Mutations in a minibinder against an AMP-dependent ligase C-terminal domain-containing protein

The target is an AMP-dependent ligase C-terminal domain-containing protein from Hymenobacteraceae.

Target sequence: MLISHGVNFFHTQVEDVLKELLHISSYYQVTATRTGSMDKVEVSNELDEFYMHTLGLSEITEESVVQHESLRQLRGECIKKIKDNIGLSMDVKLVAYGALPRSEGGKLSRIKDLRTVYS

Starting binder sequence: SPAEGMTKEEMIELIEIFQRHVGGLLQKTKDLIEAGLDKKRVARIAERNARYVKEQAGKVMEMAIVVLKQ

The predicted pose of the binder on its target:
Amino acid sequence: MLISHGVNFFHTQVEDVLKELLHISSYYQVTATRTGSMDKVEVSNELDEFYMHTLGLSEITEESVVQHESLRQLRGECIKKIKDNIGLSMDVKLVAYGALPRSEGGKLSRIKDLRTVYS
Amino acid sequence: SPAEGMTKEEMIELIEIFQRHVGGLLQKTKDLIEAGLDKKRVARIAERNARYVKEQAGKVMEMAIVVLKQ
């Protein structure tokens, strides 16, 4: 469970929202950081492998998102669905299929909390 | 044509990538049903995914035909 801007959420709520999206794989990571007095929550989402093939991309960078309207629309859809279903404005980062670490032993850590939890 | 000049090995790899994608969409549908999400919402998602899979499967098969005729 994470608390951000007075809202409690579980990473499984993010997972359920992302399962509704066509071009996002099942691999994601939620990162919470604090810079000064500001909390930031970011969801890194691996694109589906097939979708990357249709775009002709092997990597995803900020230039990729700038150059591809479909990636801009997908990122916006992710942000909107998370806000609508969880009530939080999260940054969304689209990353290439395979870019996030795979856990040894078959478990992937979905949350990286690098700030002090406050309720 | 996106398939023009594609080798048989590249086409097999694409078919395998597509199979994994379809499997992932089926798994998502199964998980949403098991989670007890709103049935009408899950049905709309499944319908969209079905249309997408039908369209993409057709395109993938057309590409395979092009590769086999080269």
């Amino acid at each position: 469970m994470l608390i951000s801007h007075g809202v409690n959420f579980f990473h499984t709520q993010v997972e359920d929202v992302l399962k509704e999206l066509l071009h996002i794989s099942s691999y994601y990571q939620v990162t919470a950081t604090r810079t000064g007095s500001m909390d930031k929550v970011e969801v890194s989402n691996e694109l589906d492998e097939f979708y990357m093939h249709t775009l002709g991309l092997s990597e995803i960078t900020e230039e990729s998102v700038v150059q591809h309207e479909s990636l801009r629309q997908l990122r916006g859809e992710c942000i909107k669905k998370i806000k609508d279903n969880i009530g939080l404005s999260m940054d969304v980062k689209l990353v290439a299929y395979g870019a996030l670490p795979r856990s040894e032993g078959g478990k992937l850590s979905r949350i990286k909390d690098l700030r002090t939890v406050y309720s | 044509s996106p398939a023009e000049g594609m080798t048989k090995e590249e086409m097999i790899e694409l078919i395998e990538i597509f199979q994994r994608h379809v499997g992932g969409l089926l798994q998502k549908t199964k998980d949403l049903i098991e989670a007890g999400l709103d049935k009408k919402r899950v049905a709309r998602i499944a319908e969209r995914n079905a249309r997408y899979v039908k369209e993409q499967a057709g395109k993938v098969m057309e590409m395979a035909i092009v590769v086999l005729k080269q």

All structures and outcomes below are model predictions, not experimental results.

If Leu14→Met, Arg20→Tyr, Arg41→Lys and Arg48→Tyr are applied to the starting binder, the first incumbent, predicted binding falls sharply. The mutant has no reliable pose. In the incumbent, Leu14 rests on target Phe50 and His53, Arg20 and Arg41 form salt bridges with target Glu49 and Glu20, and Arg48 hydrogen-bonds to the Glu20 backbone. Replacing three arginines plausibly weakens this polar anchoring.

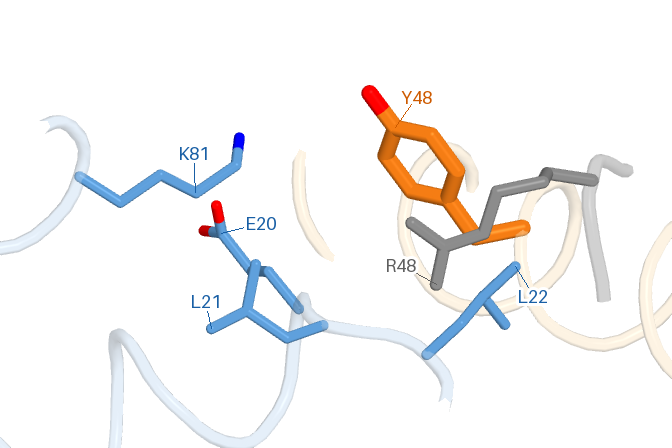
Arg48→Tyr near target Glu20, Leu21, Leu22 and Lys81, with the old side chain gray, the new one orange and target residues blue. These views use one predicted model apiece and draw its polar contacts as dashes; the text follows the consensus of the predictions, so the two can differ.

Due to Arg20→Asp, Leu25→Phe, Asp31→Pro and Arg48→Met, the modelled interaction is severely undermined. No dependable pose remains. Asp20 would put a negative charge opposite target Glu49, while Pro31 gives up a salt bridge to target Lys19 and may distort the binder's first helix.

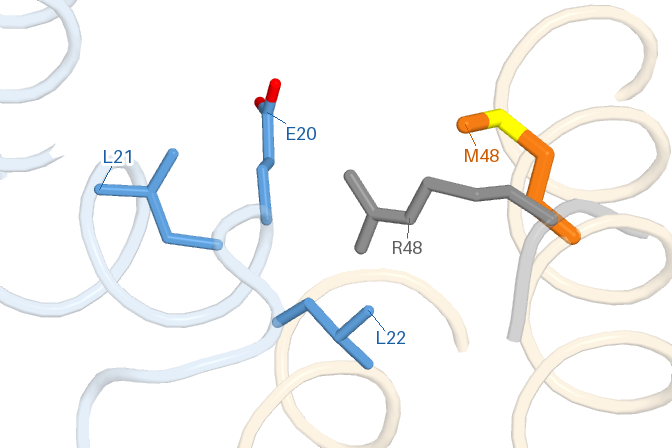
Arg48→Met, overlaid on the incumbent's pose, near target Glu20, Leu21 and Leu22.

With Gly23→Asp, Leu26→Gln and Leu37→Lys, predicted binding goes up. Leu37, in the loop between the binder's helices, only grazes target Glu20, whereas Lys37 lies against target Asp16 and forms a salt bridge with it. This pairing probably outweighs the lost hydrogen bond from Arg41 to target Asn85, although positions 23 and 26, which make no lasting target contact, may also contribute. The mutant becomes the incumbent.

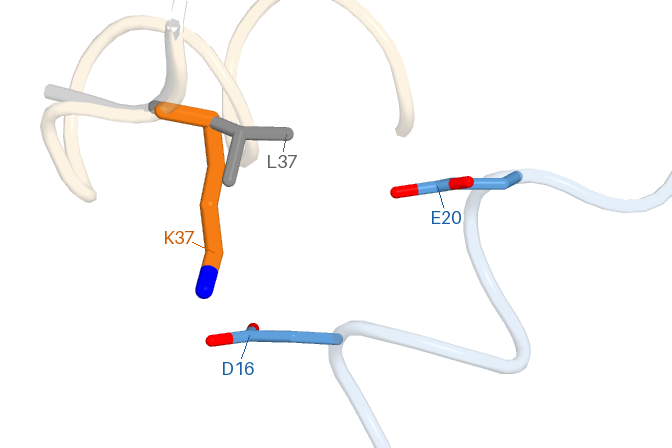
Leu37→Lys near target Asp16 and Glu20.

If Leu14→Thr, Phe18→Tyr and Arg48→Phe are introduced, binding is expected to drop steeply. The model cannot place this mutant with confidence. Leu14 and Phe18 both cover target Phe50, so more polar replacements may suit that ring poorly, and Phe48 cannot donate the arginine's hydrogen bond.

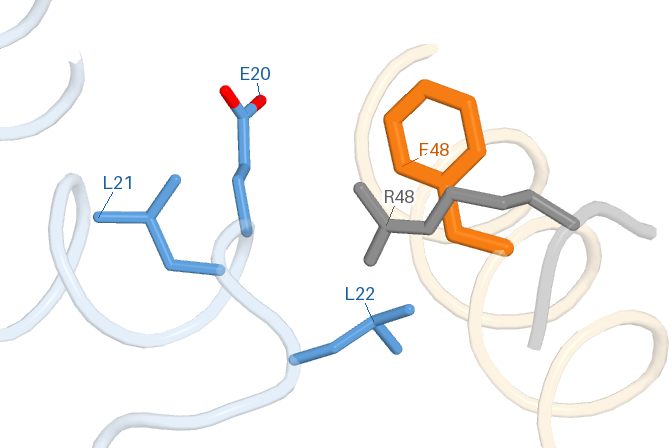
Arg48→Phe near target Glu20, Leu21 and Leu22.

The mutations Leu14→Val, Ile17→Val, Lys28→Arg and Lys37→Leu weaken the predicted interaction. The shorter Val14 hardly reaches target Phe50 and His53, Leu37 forfeits the bridge to target Asp16, and His21 loses its hydrogen bond to target Asp48. Val17 keeps its packing, Arg28 gains a bridge to Asp48 and Arg41 regains target Asn85, but these apparently do not compensate.

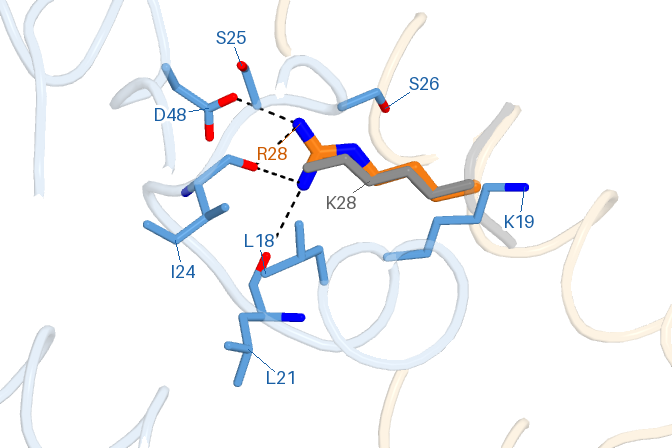
Lys28→Arg near target Lys19, Leu21, Ile24 and Asp48.

For Leu14→Ala, Phe18→Leu, His21→Tyr and Arg48→Ser, computed binding goes down. Leu18 still meets target Phe50, and Tyr21 adds packing and a backbone hydrogen bond at target Leu22. However, Ala14 and the unchanged Val60 no longer contact Phe50, and Ser48 loses hold of target Glu20 and Leu22. Thinner coverage at both ends of the site is the likely cost.

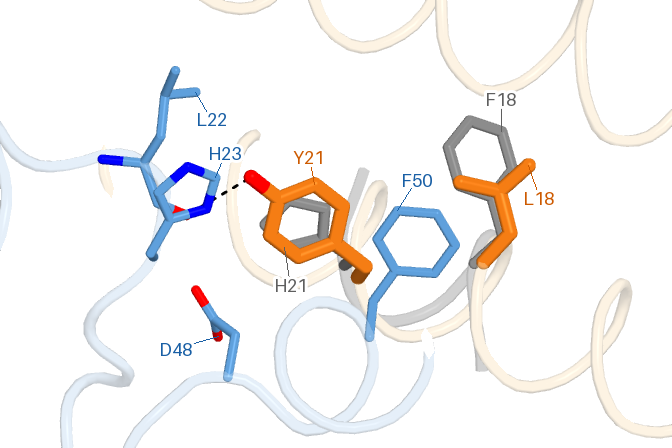
His21→Tyr and Phe18→Leu near target Leu22, His23, Asp48 and Phe50.

If the binder receives Arg20→Tyr, Leu32→His, Asn49→Ser and Gln56→Met, predicted binding declines greatly. The pose becomes uncertain. Tyr20 again removes the charge facing target Glu49, but the packing of Leu32 on target Lys19 and of Gln56 on target Phe50 is also at stake, so the cause is unresolved.

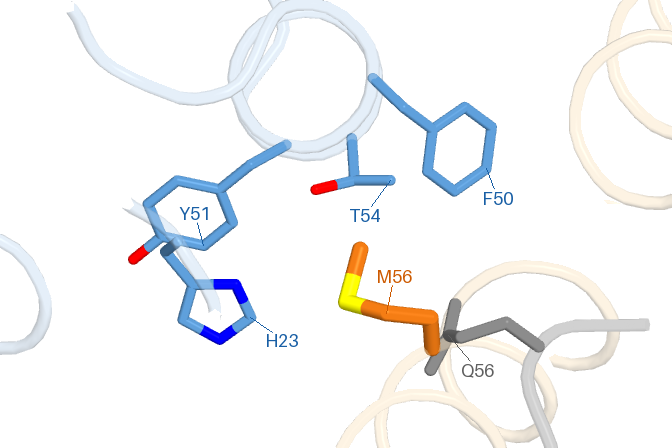
Gln56→Met near target His23, Phe50, Tyr51 and Thr54.

Due to His21→Phe, Thr29→Ile, Lys54→Arg and Lys69→Arg, the modelled interaction is reinforced. Phe21 gives up the histidine's hydrogen bond to target Asp48, keeps its packing on Asp48 and Phe50, and now reaches target Leu22. A nonpolar ring linking two hydrophobic target residues is a plausible source of the gain, though the other three mutations, none in steady target contact, could help indirectly. This mutant is the new incumbent.

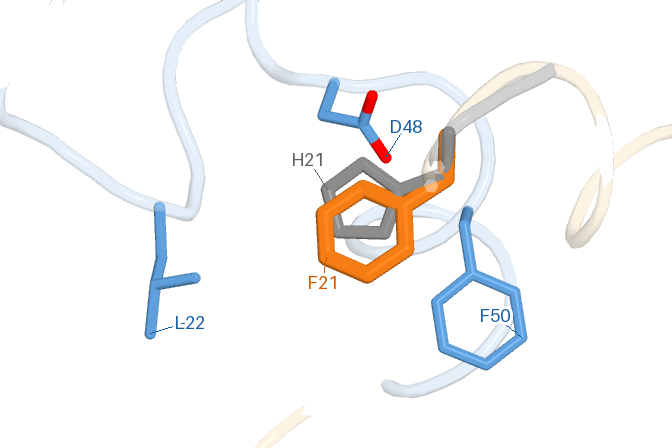
His21→Phe near target Leu22, Asp48 and Phe50.

With Arg20→Phe, Leu25→Trp and Leu32→Lys, predicted binding falls a long way. No convincing pose emerges. Phe20 cannot pair with target Glu49, tryptophan may be too bulky where Leu25 meets target Leu22, and Lys32 would bring a like charge up to target Lys19.

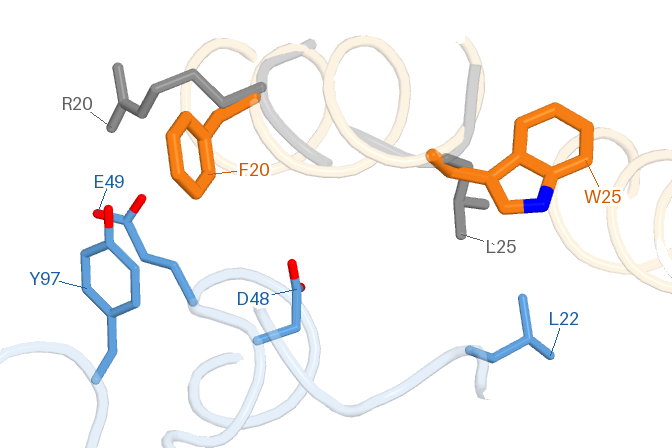
Leu25→Trp and Arg20→Phe, overlaid on the incumbent's pose, near target Leu22, Asp48, Glu49 and Tyr97.

If Arg20→Lys, Phe21→His, Lys28→Ile and Asp31→Gln are combined, binding is expected to be far weaker. The binder's placement is unreliable. Position 20 stays positive here, but Lys28 normally hydrogen-bonds to the backbone of target Leu21 and Ile24, which isoleucine cannot do. Neutral Gln31 also removes the charge partner of target Lys19.

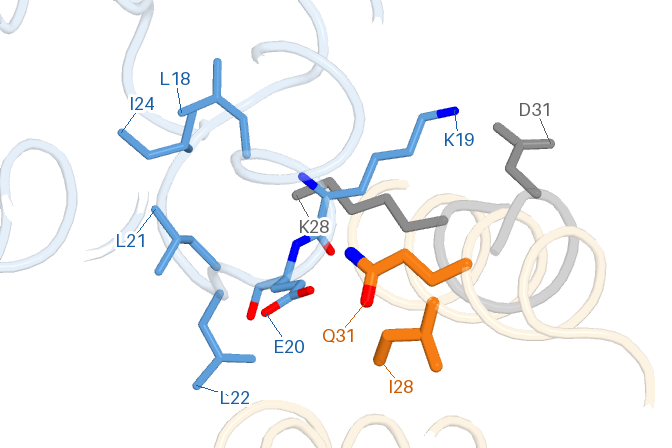
Lys28→Ile and Asp31→Gln, overlaid on the incumbent's pose, near target Lys19, Leu21 and Ile24.

Through Leu14→Lys, Ile17→Lys and Leu25→Ile, the computed interaction is heavily undermined. Both lysines still lie on target Phe50, and Lys14 even hydrogen-bonds to target His53, while Ile25 largely withdraws from target Leu22. Elsewhere, Arg48 gains a bridge to target Glu77 and Lys37 stops packing on target Asp16. These shifts hardly explain so large a loss; partly burying two charges against Phe50 may be costly.

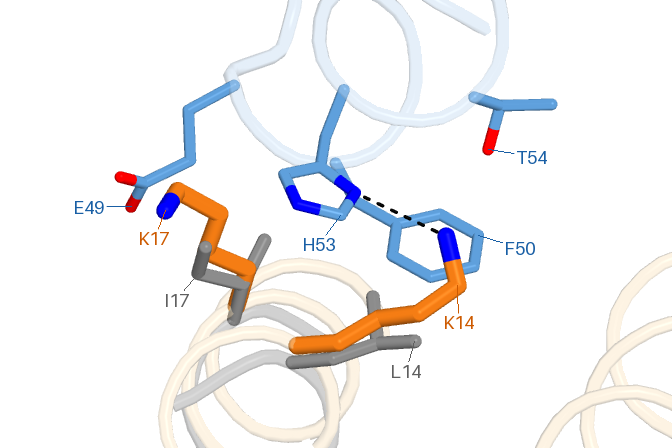
Ile17→Lys and Leu14→Lys near target Glu49, Phe50, His53 and Thr54.

For Asp31→Thr, Asn49→Glu and Tyr52→Lys, predicted binding goes down markedly. The model settles on no trustworthy pose. In the incumbent, Asn49 and Tyr52 both lie against target Leu22, with the tyrosine also covering target His23. Two charged replacements probably suit this patch badly, and Thr31 cannot form the bridge to target Lys19.

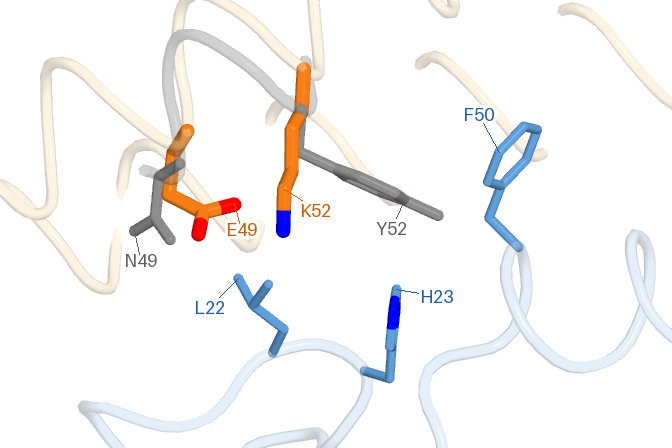
Tyr52→Lys and Asn49→Glu near target Leu22, His23 and Phe50.

If Leu14→Ser, Lys28→Trp and Tyr52→His are applied, expected binding drops sharply. The pose is again poorly defined. Serine and histidine offer less nonpolar surface to target Phe50 and Leu22, respectively, and a rigid tryptophan is unlikely to reproduce the lysine's bonds to the target backbone.

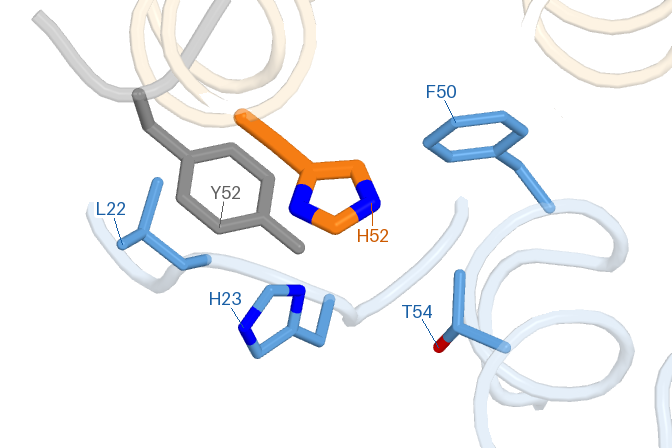
Tyr52→His near target Leu22, His23, Phe50 and Thr54.

Due to Phe21→Tyr, Lys28→Leu, Arg48→Lys and Gln56→Arg, the predicted interaction is greatly weakened. No firm placement is found. Leu28 has no side-chain donor for the backbone of target Leu21 and Ile24, and Arg56 would set a charge beside target Phe50. The two conservative mutations cannot be judged separately.

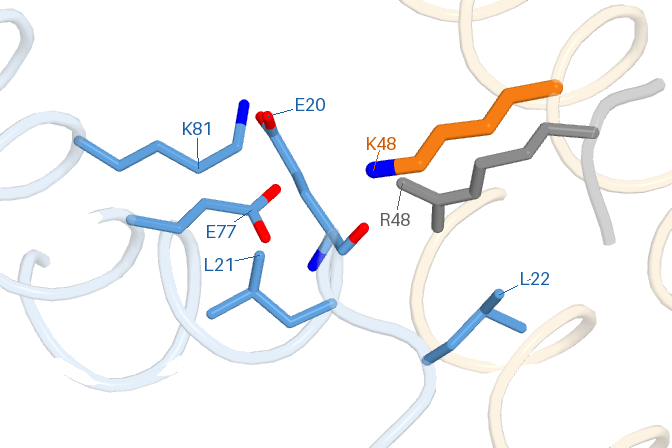
Arg48→Lys, overlaid on the incumbent's pose, near target Glu20, Leu22, Glu77 and Lys81.

With Phe21→Tyr, Leu32→Glu and Tyr52→Leu, computed binding falls steeply. Glu32 bridges to target Lys19 but sits near the like-charged target Asp16, and Leu52 keeps target Leu22 while losing His23. Tyr21 and Leu25 both leave Leu22, and Lys28 loses its contacts with target Lys19 and Leu21. New polar bonds from Arg41 and Arg44 apparently cannot make up for this loosening of the center.

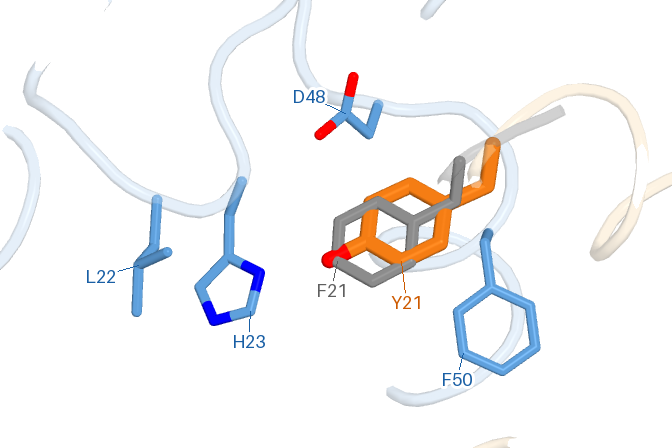
Phe21→Tyr near target Leu22, His23, Asp48 and Phe50.

If Gln19→Leu, Gly24→Met and Lys28→Arg are introduced, predicted binding stays about flat. Arg28 preserves the lysine's contacts and adds hydrogen bonds to target Leu18, Ser25 and Ser26. Met24 only brushes the target, and Leu19 makes no lasting contact. Arginine therefore seems tolerated, but the extra bonds bring no evident net gain, and the incumbent is retained.

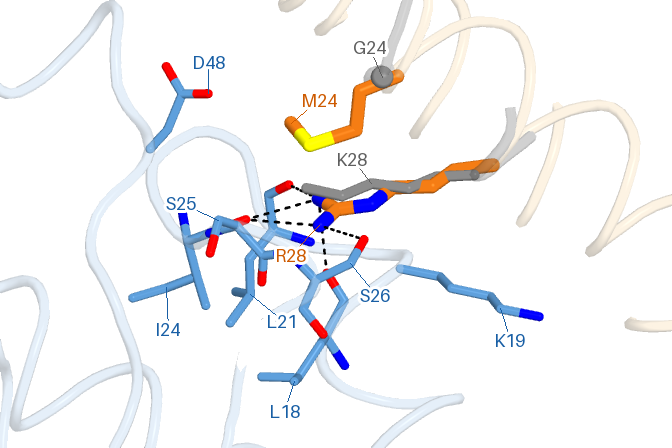
Lys28→Arg and Gly24→Met near target Leu18, Leu21, Ile24, Ser25 and Ser26.

The mutations Leu14→Gln, Phe18→Ser, Arg20→Phe and Asp31→His severely undermine the modelled interaction. The binder adopts a different pose, with Phe20 against a largely hydrophobic patch that includes target Val14, Ile86, Leu88 and Met90. Gln14 moves to target Met38 and Asp39, and Ser18 and His31 contribute little contact. Losing two partners of target Phe50 and two salt bridges probably releases the original site.

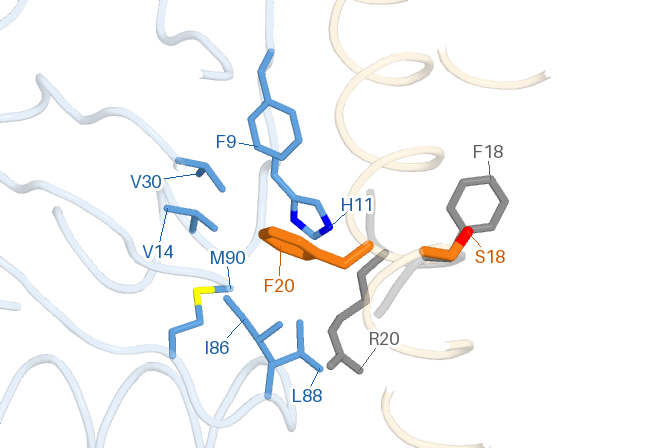
Arg20→Phe and Phe18→Ser, with the incumbent overlaid on the mutant's pose, near target His11, Val14, Ile86, Leu88 and Met90.

The best design overall carries Gly23→Asp, Leu26→Gln and Leu37→Lys together with His21→Phe, Thr29→Ile, Lys54→Arg and Lys69→Arg. It is predicted to bind far better than the starting binder, with a confidently modelled interface in which Arg41 again hydrogen-bonds to target Asn85.

Final binder sequence: SPAEGMTKEEMIELIEIFQRFVDGLQQKIKDLIEAGKDKKRVARIAERNARYVREQAGKVMEMAIVVLRQ

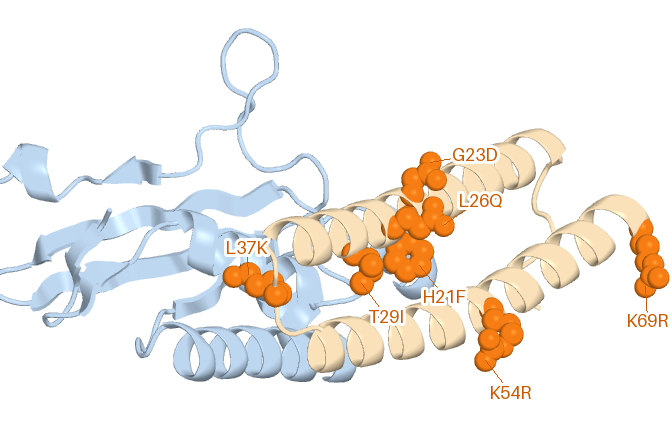
The final complex, with the target pale blue, the binder pale orange and side chains that differ from the start as orange spheres.

The predictions favor a binder that covers target Phe50 and Leu22 with mostly nonpolar side chains, although no mutation is tested alone and each preference is an inference. Binder Leu14, Ile17, Phe18, Gln56 and Val60 surround Phe50, while Leu25, Asn49 and Tyr52 meet Leu22, and a phenylalanine at position 21 spans the two. Around this core, the favored charges complement the target: binder Arg20 for Glu49, Lys37 for Asp16, Arg41 for Glu20, and Asp31, supported by nonpolar Leu32, for Lys19. Long, positively charged hydrogen-bond donors suit the target backbone, with lysine or arginine at position 28 and arginine at position 48.

The predictions disfavor smaller or polar residues at binder position 14, new charges against target Phe50 or Leu22, tyrosine at position 21 and nonpolar residues at position 28. Every mutant that replaces Arg20, Leu25, Asp31, Leu32, Arg48 or Tyr52 is also predicted to bind more weakly, so these are best retained.